User: The target is the sulfur carrier protein ThiS from Rheinheimera, and the binder is an 82-residue minibinder. Where do they meet?

Target sequence: MSEKIDIYLNGDRLQVAVGIDLQQLQQQFAADQQVAIALNTEIMPRRCWPERVLQARDQVLIFNLVAGG

Starting binder: SINLEGMSEEELEELREDIEEYRRILRSLERMAKIMRRAIRILERRGFSAAKRLIRRLVRENGMGPNSANMLIGMIRELAAQ

Modelled complex:
């Protein structure tokens, strides 16, 4: 069985697989949406998402980017 | 300040893309901050359920998505717990 960790997504506790990165998390929970992500109070630009592996108790905020800029 | 002298064309394009991304983030945060200020007043006067309903309505009216609503509700829940 795959190992799991608990993180927080927009204030809700969420169980995810060990080794998941921010790009995979975005694909699971916001796939068809243009979003920004903050990890532990740091804005994470899209180019960094595949390289940031989540750890237990990480605090993730995802929010939609407004249309037209 | 950023020193642009000596940057490659590739580095300049990456910087431009980062700046555009941060500009969209700031605009999104500004809209959410307006909603949040109203939600905090409603939380104080009418409680969490009323604040949550206000957030969902205003996010919808402003053409924002469900992730923004979830984030604002999570923040209001945190404030209500204090």
């Amino acid at each position: 069985m795959s190992e799991k960790i608990d993180i927080y997504l927009n204030g809700d506790r969420l169980q995810v697989a060990v080794g998941i990165d921010l790009q995979q998390l975005q694909q699971q929970f916001a796939a068809d949406q243009q979003v920004a992500i903050a990890l532990n109070t740091e804005i994470m630009p899209r180019r960094c998402w595949p390289e940031r592996v989540l750890q237990a108790r990480d605090q993730v905020l995802i929010f939609n980017l407004v249309a037209g800029g | 300040s950023i020193n642009l002298e000596g940057m490659s064309e590739e580095e300049l394009e990456e910087l431009r893309e980062d700046i555009e991304e941060y500009r969209r983030i700031l605009r999104s945060l500004e809209r959410m901050a307006k909603i949040m200020r109203r939600a905090i007043r409603i939380l104080e006067r009418r409680g969490f359920s009323a604040a949550k309903r206000l957030i969902r309505r205003l996010v919808r009216e402003n053409g924002m998505g469900p992730n923004s609503a979830n984030m604002l509700i999570g923040m209001i829940r945190e404030l209500a717990a204090q």

Expert: The site on ThiS spans the strand residues around A36 and F63, a stretch from I43 to R47, and the tail from L65 to G69. The binder faces it with helices 1 and 3 and the loop before helix 3. All structures and binding effects here are computed predictions, not laboratory measurements.

User: The starting binder is the running best. Its R24 hydrogen-bonds to target Q34 and V66, and its S68 to target N64. Is the predicted effect of R24->E/S68->I on affinity positive, negative, or null?

Expert: Strongly negative. The mutant has no reliable pose, plausibly because neither new side chain can donate the original hydrogen bonds.

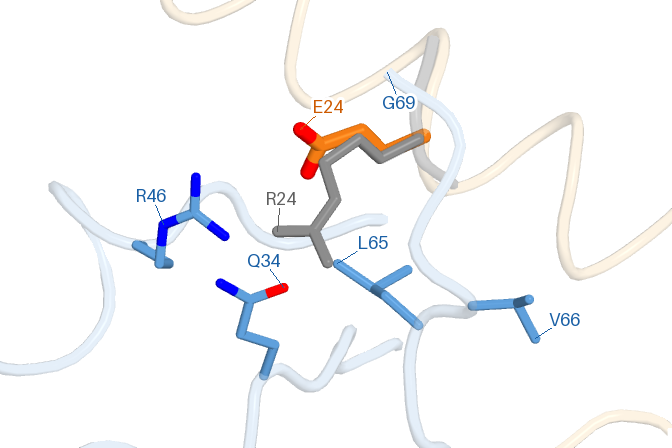
R24->E near target Q34, V66 and G69, with the old side chain gray, the new one orange and target residues blue. Throughout, dashed lines are the polar contacts of just the one model drawn; the description keeps to bonds found in a majority of the models.

User: Binder R31 rests against target V66, and M32 against target F63. Could R31->I/M32->L give a tighter hold?

Expert: Yes, a tighter predicted hold, and both edits join the running best. L32 keeps the F63 contact, I31 grazes V66, and binder S28 leaves F63. Less flexible, nonpolar side chains may suit this hydrophobic patch, though neither edit can be credited alone.

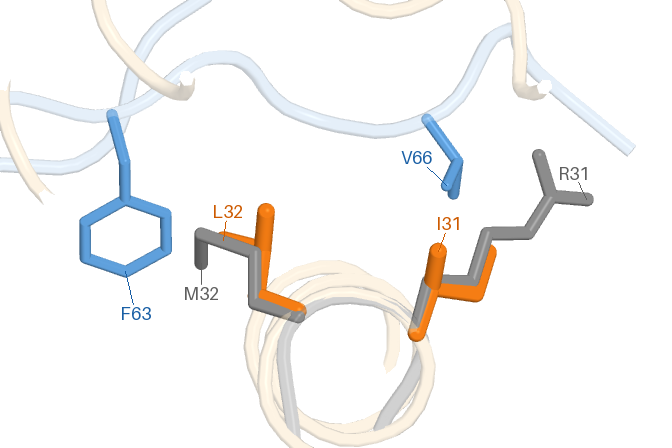
R31->I/M32->L beside target F63 and V66.

User: Binder S28 touches target L65 and hydrogen-bonds to the V66 backbone, while L29 meets target F63. How does S28->D/L29->F bind compared with the running best?

Expert: Far more weakly, by prediction, with no dependable pose. A buried charge or a bulky ring may fit poorly here.

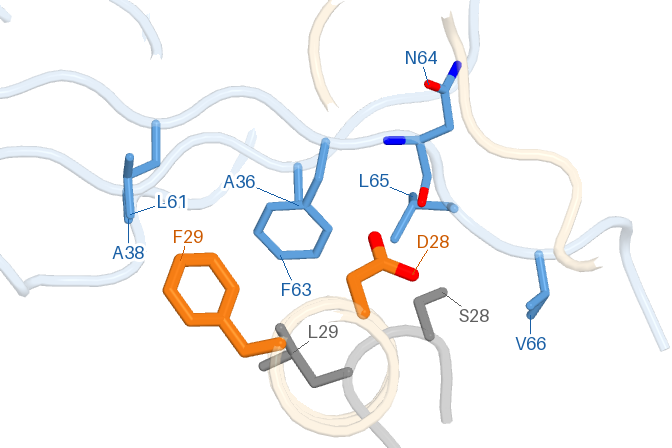
S28->D/L29->F overlaid near target F63, L65 and V66.

User: Binder D18 forms a salt bridge with target R47, and M71 in helix 3 contacts target N10, L61 and F63. Would D18->Q/M71->W help or hurt?

Expert: It is predicted to hurt. Q18 hydrogen-bonds to R47 without pairing charges, and W71 loses N10. Either loss may outweigh binder M64's new contact with target V66.

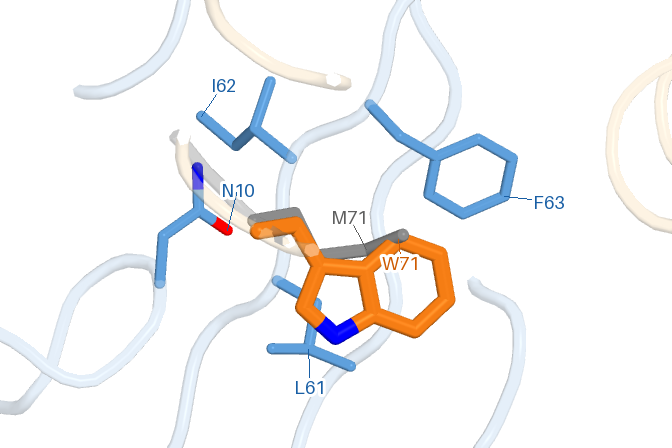
M71->W beside target N10, L61 and F63.

User: Binder I25 nestles among target A36, I43, F63 and L65, with L29 also against F63. Is the predicted effect of I25->V/L29->Y positive, negative, or null?

Expert: Strongly negative. The pose changes: V25 has no lasting contact, and Y29 meets target Q59, L61 and the T41 backbone. The original pair probably fits around F63 better.

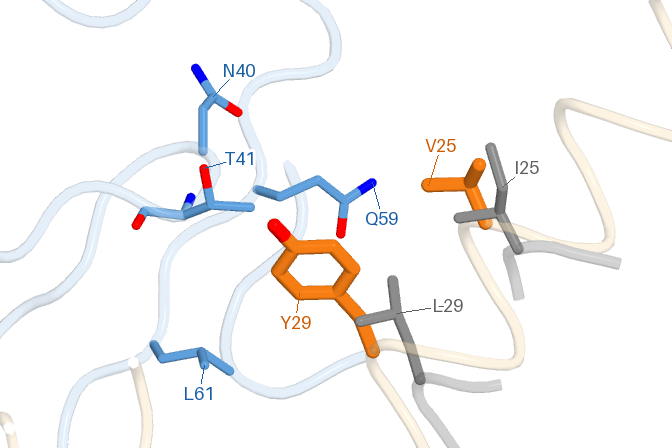
I25->V/L29->Y overlaid near target T41, Q59 and L61.

User: Binder E20 has no steady contact. N67, early in helix 3, hydrogen-bonds to target Q33 and N64 and lies against I62 through N64. Could E20->R/N67->P tighten the hold?

Expert: Yes, the modelled hold is tighter, and both edits carry forward. R20 stays off the target. P67 trades the old hydrogen bonds for a backbone bond to target N10 and extends its packing to Q33 and V35, while binder S68 engages target N64 more fully. Proline may brace the helix start, but R20 could also contribute.

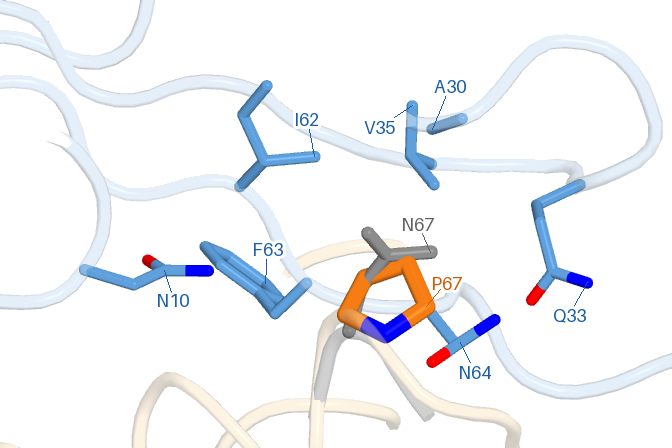
N67->P among target N10, Q33, V35 and N64.

User: Binder R24 bonds to target Q34 and the tail, and S68 to target N64. How does R24->L/S68->M compare with the running best?

Expert: Predicted binding is far weaker, with no clear placement. Nonpolar side chains presumably cannot replace those hydrogen bonds.

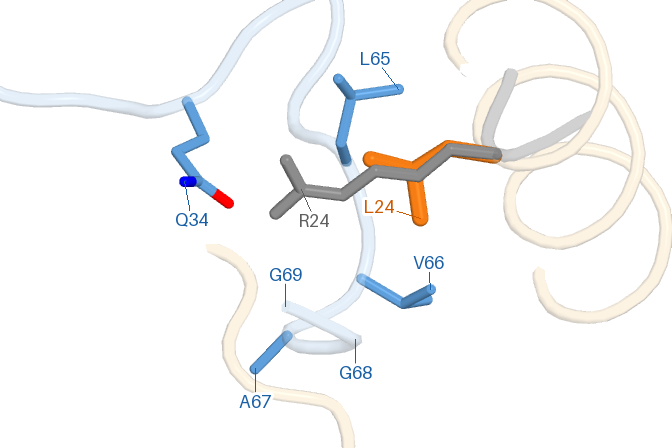
R24->L near target Q34 and L65 through G69.

User: With binder L29 against target F63 and S68 bonded to target N64, would L29->Y/S68->D help or hurt?

Expert: Hurt badly, in the prediction. The binder shifts, Y29 again reaching target T41, Q59 and L61, while D68 only brushes T41. Tyrosine may encourage this rearrangement, since both mutants carrying it move.

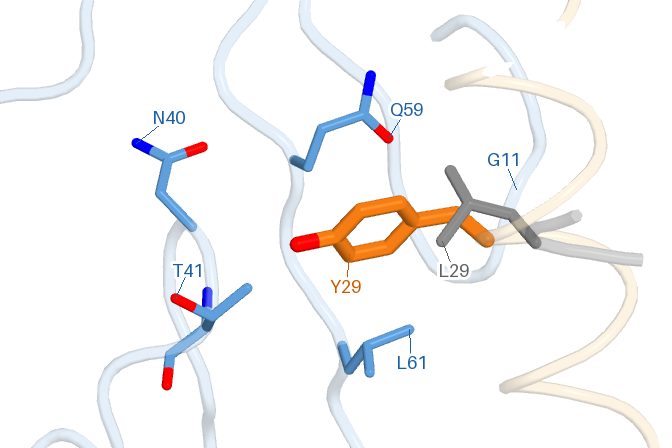
L29->Y overlaid near target T41, Q59 and L61.

User: Binder L29 and M71 share target F63, and M71 also reaches N10 and L61. Is the computed effect of L29->G/M71->F positive, negative, or null?

Expert: Strongly negative. In an altered pose, G29 skims the target and F71 lies on target A38, T41, I43 and L61. Glycine removes a side chain and may also loosen helix 1.

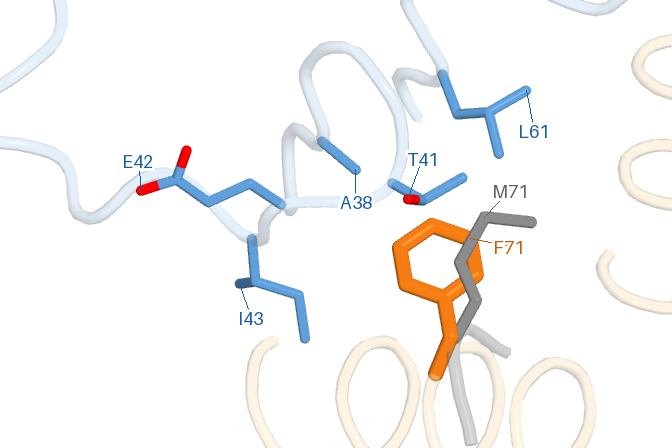
M71->F overlaid near target A38, T41, I43 and L61.

User: Binder I25 covers the patch around target I43 and F63, and S68 holds target N64. Could I25->V/S68->Q tighten the hold?

Expert: No, the expected hold is far looser, and no pose is convincing. Valine may underfill the patch, or glutamine may crowd N64.

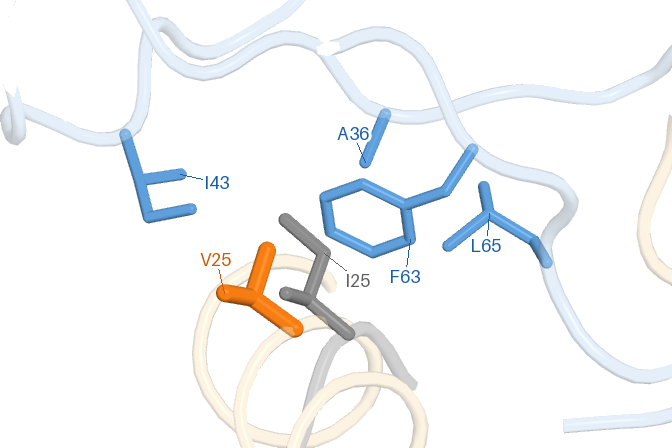
I25->V overlaid near target A36, I43, F63 and L65.

User: Binder E21 touches target P45 and bonds to the R46 backbone, while P67 contacts target N10, Q33, V35 and I62 through N64. How does E21->N/P67->S compare with the running best?

Expert: It is predicted to bind more weakly. N21 loses contact, perhaps being too short. S67 hydrogen-bonds to target Q33 and N64 but gives up N10 and V35.

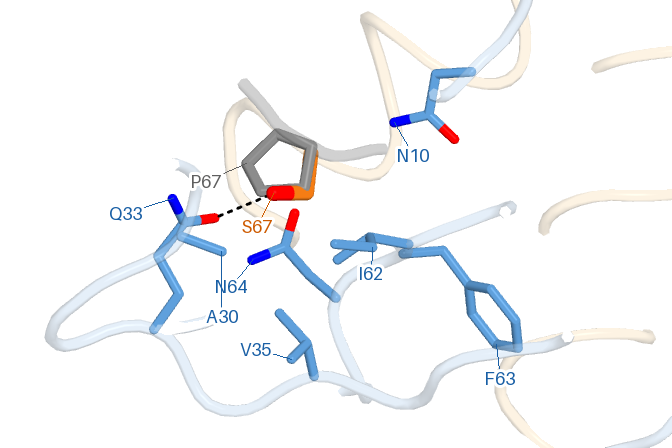
P67->S among target N10, Q33, V35 and N64.

User: Binder E21 and R24 bond to the target backbone at R46 and V66, respectively. Would E21->P/R24->H help or hurt?

Expert: It is expected to hurt greatly, leaving the pose uncertain. Proline may distort helix 1, and histidine lacks arginine's reach.

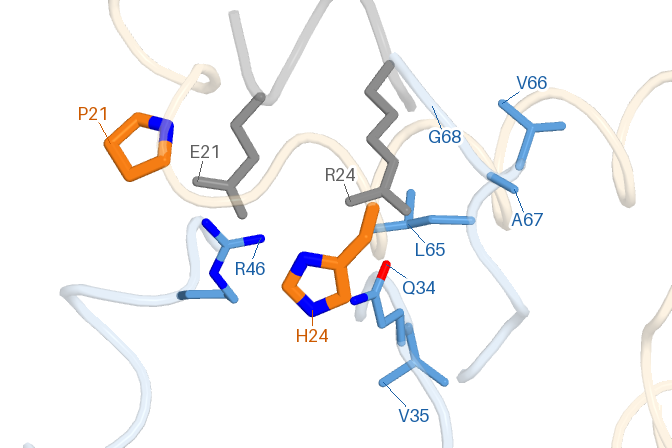
E21->P/R24->H overlaid near target Q34, R46 and V66.

User: Binder Y22 leans on target I43, and the binder's loop residue M64 on target N64. Is the predicted effect of Y22->N/M64->T positive, negative, or null?

Expert: Strongly negative, without a trustworthy pose. The smaller, polar side chains probably sacrifice packing at one or both positions.

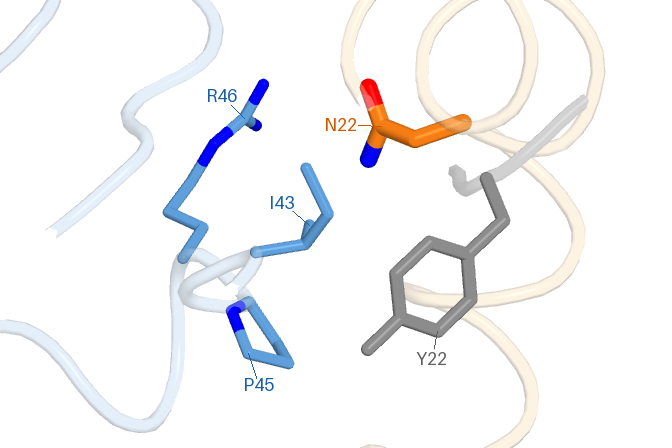
Y22->N near target I43, P45 and R46.

User: Binder R27 bonds to the backbone of target G69, and S68 to target N64. Could R27->K/S68->K give a tighter hold?

Expert: No, a far looser one is predicted. The binder repositions, with K27 off the target and K68 on target T41. Lysine may be too long for serine's place.

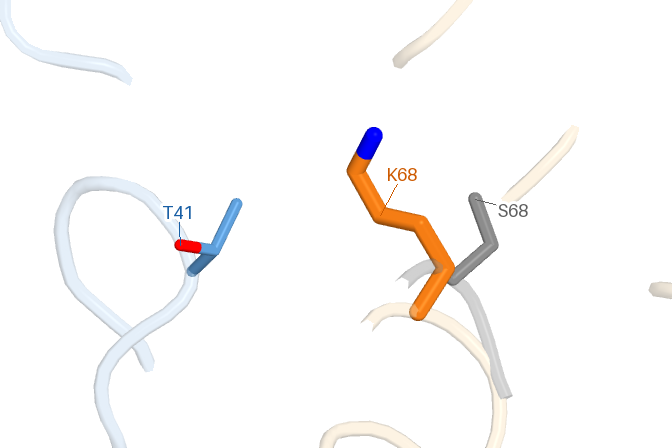
S68->K overlaid near target T41.

User: Binder R24 and S28 both hydrogen-bond to the backbone of target V66. How does R24->A/S28->K compare with the running best?

Expert: Modelled binding is far weaker, and the pose is unresolved. Alanine cannot make arginine's bonds, and lysine may obstruct the tail.

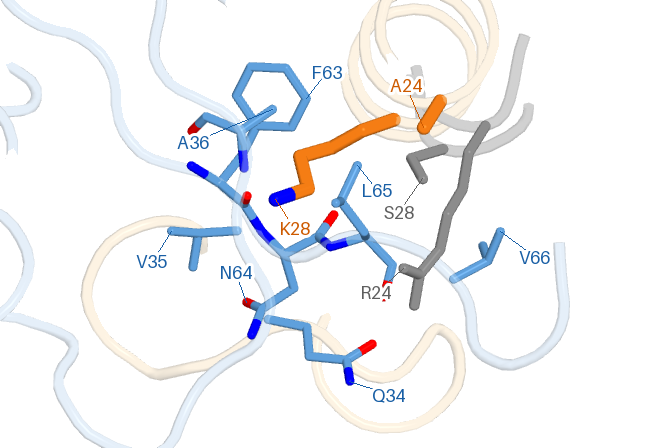
R24->A/S28->K overlaid near target Q34, L65 and V66.

User: The backbone of binder loop residue G65 bonds to target N64, and M75 grazes target L61. Would G65->T/M75->V help or hurt?

Expert: Hurt greatly, by prediction. T65 adds hydrogen bonds to target Q33 and N64, but V75 disengages, and binder R24 and P67 lose some packing. The loop may need glycine's backbone freedom.

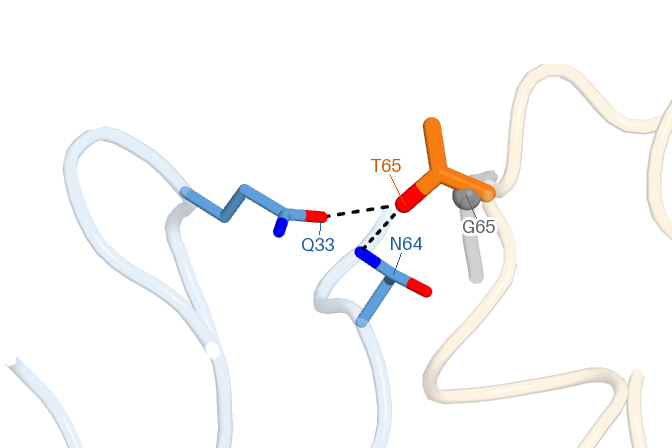
G65->T beside target Q33 and N64.

User: Binder L32 and P67 both touch target F63, with P67 also reaching N10 and V35. Is the computed effect of L32->W/P67->Y positive, negative, or null?

Expert: Strongly negative. W32 retains F63, while Y67 reaches target F29 and A30 and leaves N10, V35 and F63. Binder M64 and S68 stop packing against target N64, suggesting the large rings disturb the fit.

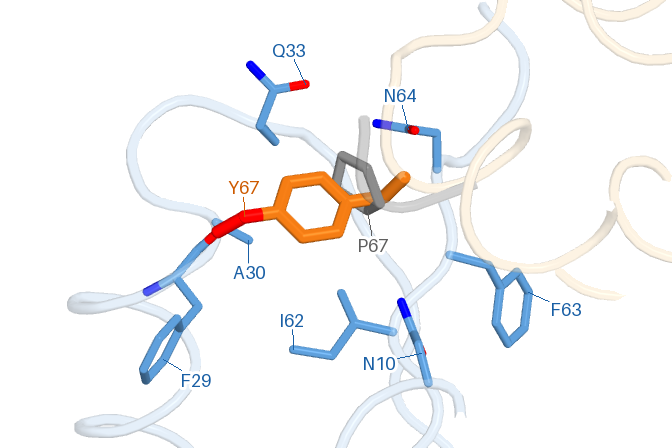
P67->Y near target F29, A30, I62 and N64.

User: Binder E21 bonds to target R46, and R77 in helix 3 forms a salt bridge with target D12. Could E21->R/R77->A tighten the hold?

Expert: No, the predicted hold is looser. R21 bonds to the backbone of target V35 but brings positive charge close to R46, and A77 loses the salt bridge. Either change could be responsible.

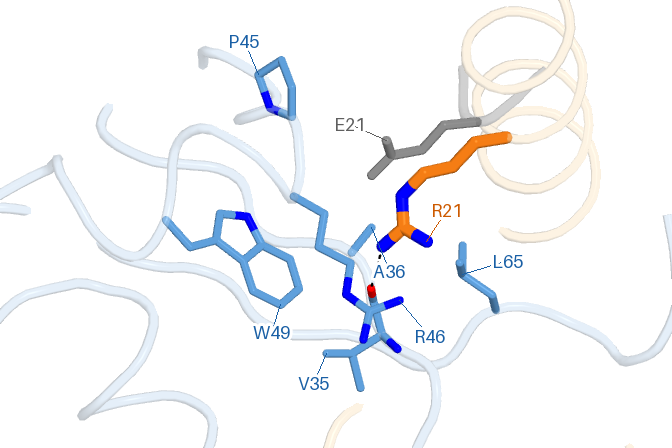
E21->R near target V35, P45 and R46.

User: Which design is best overall?

Expert: The one carrying E20->R/R31->I/M32->L/N67->P. It is predicted to bind far better than the start, with a confidently modelled interface.

Final binder: SINLEGMSEEELEELREDIREYRRILRSLEILAKIMRRAIRILERRGFSAAKRLIRRLVRENGMGPPSANMLIGMIRELAAQ

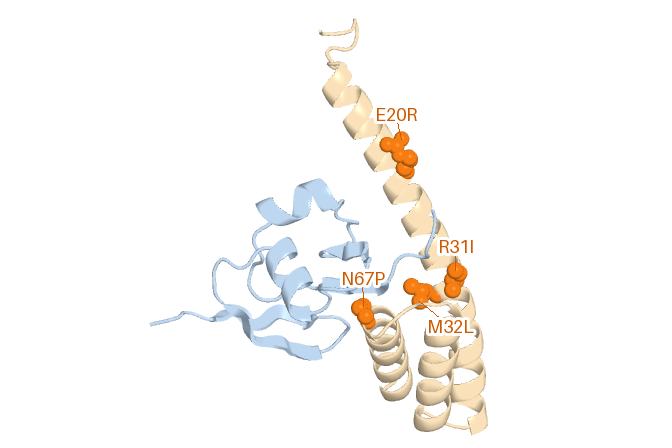
The final complex, with the target pale blue, the binder pale orange and side chains that differ from the start as orange spheres.

User: What does this target want from a binder?

Expert: Every mutant pairs two edits, so individual preferences are inferences. The predictions favor medium-sized hydrophobic side chains around target F63, supplied by binder I25, L29, L32 and M71, flanked by Y22 on target I43 and I31 on target V66.

They also favor hydrogen-bond donors along the target's tail, from binder R24, R27 and the small S28, and compact residues near target N64, namely binder G65, P67 and S68. At the edges, they favor complementary charges: binder D18 and E21 near target R47 and R46, and binder R77 opposite target D12.

In the binder, they argue against large aromatics at 29, 32, 67 or 71, anything bigger than serine at 28 or 68, shrinking Y22 or I25, and replacing E21, R24 or G65.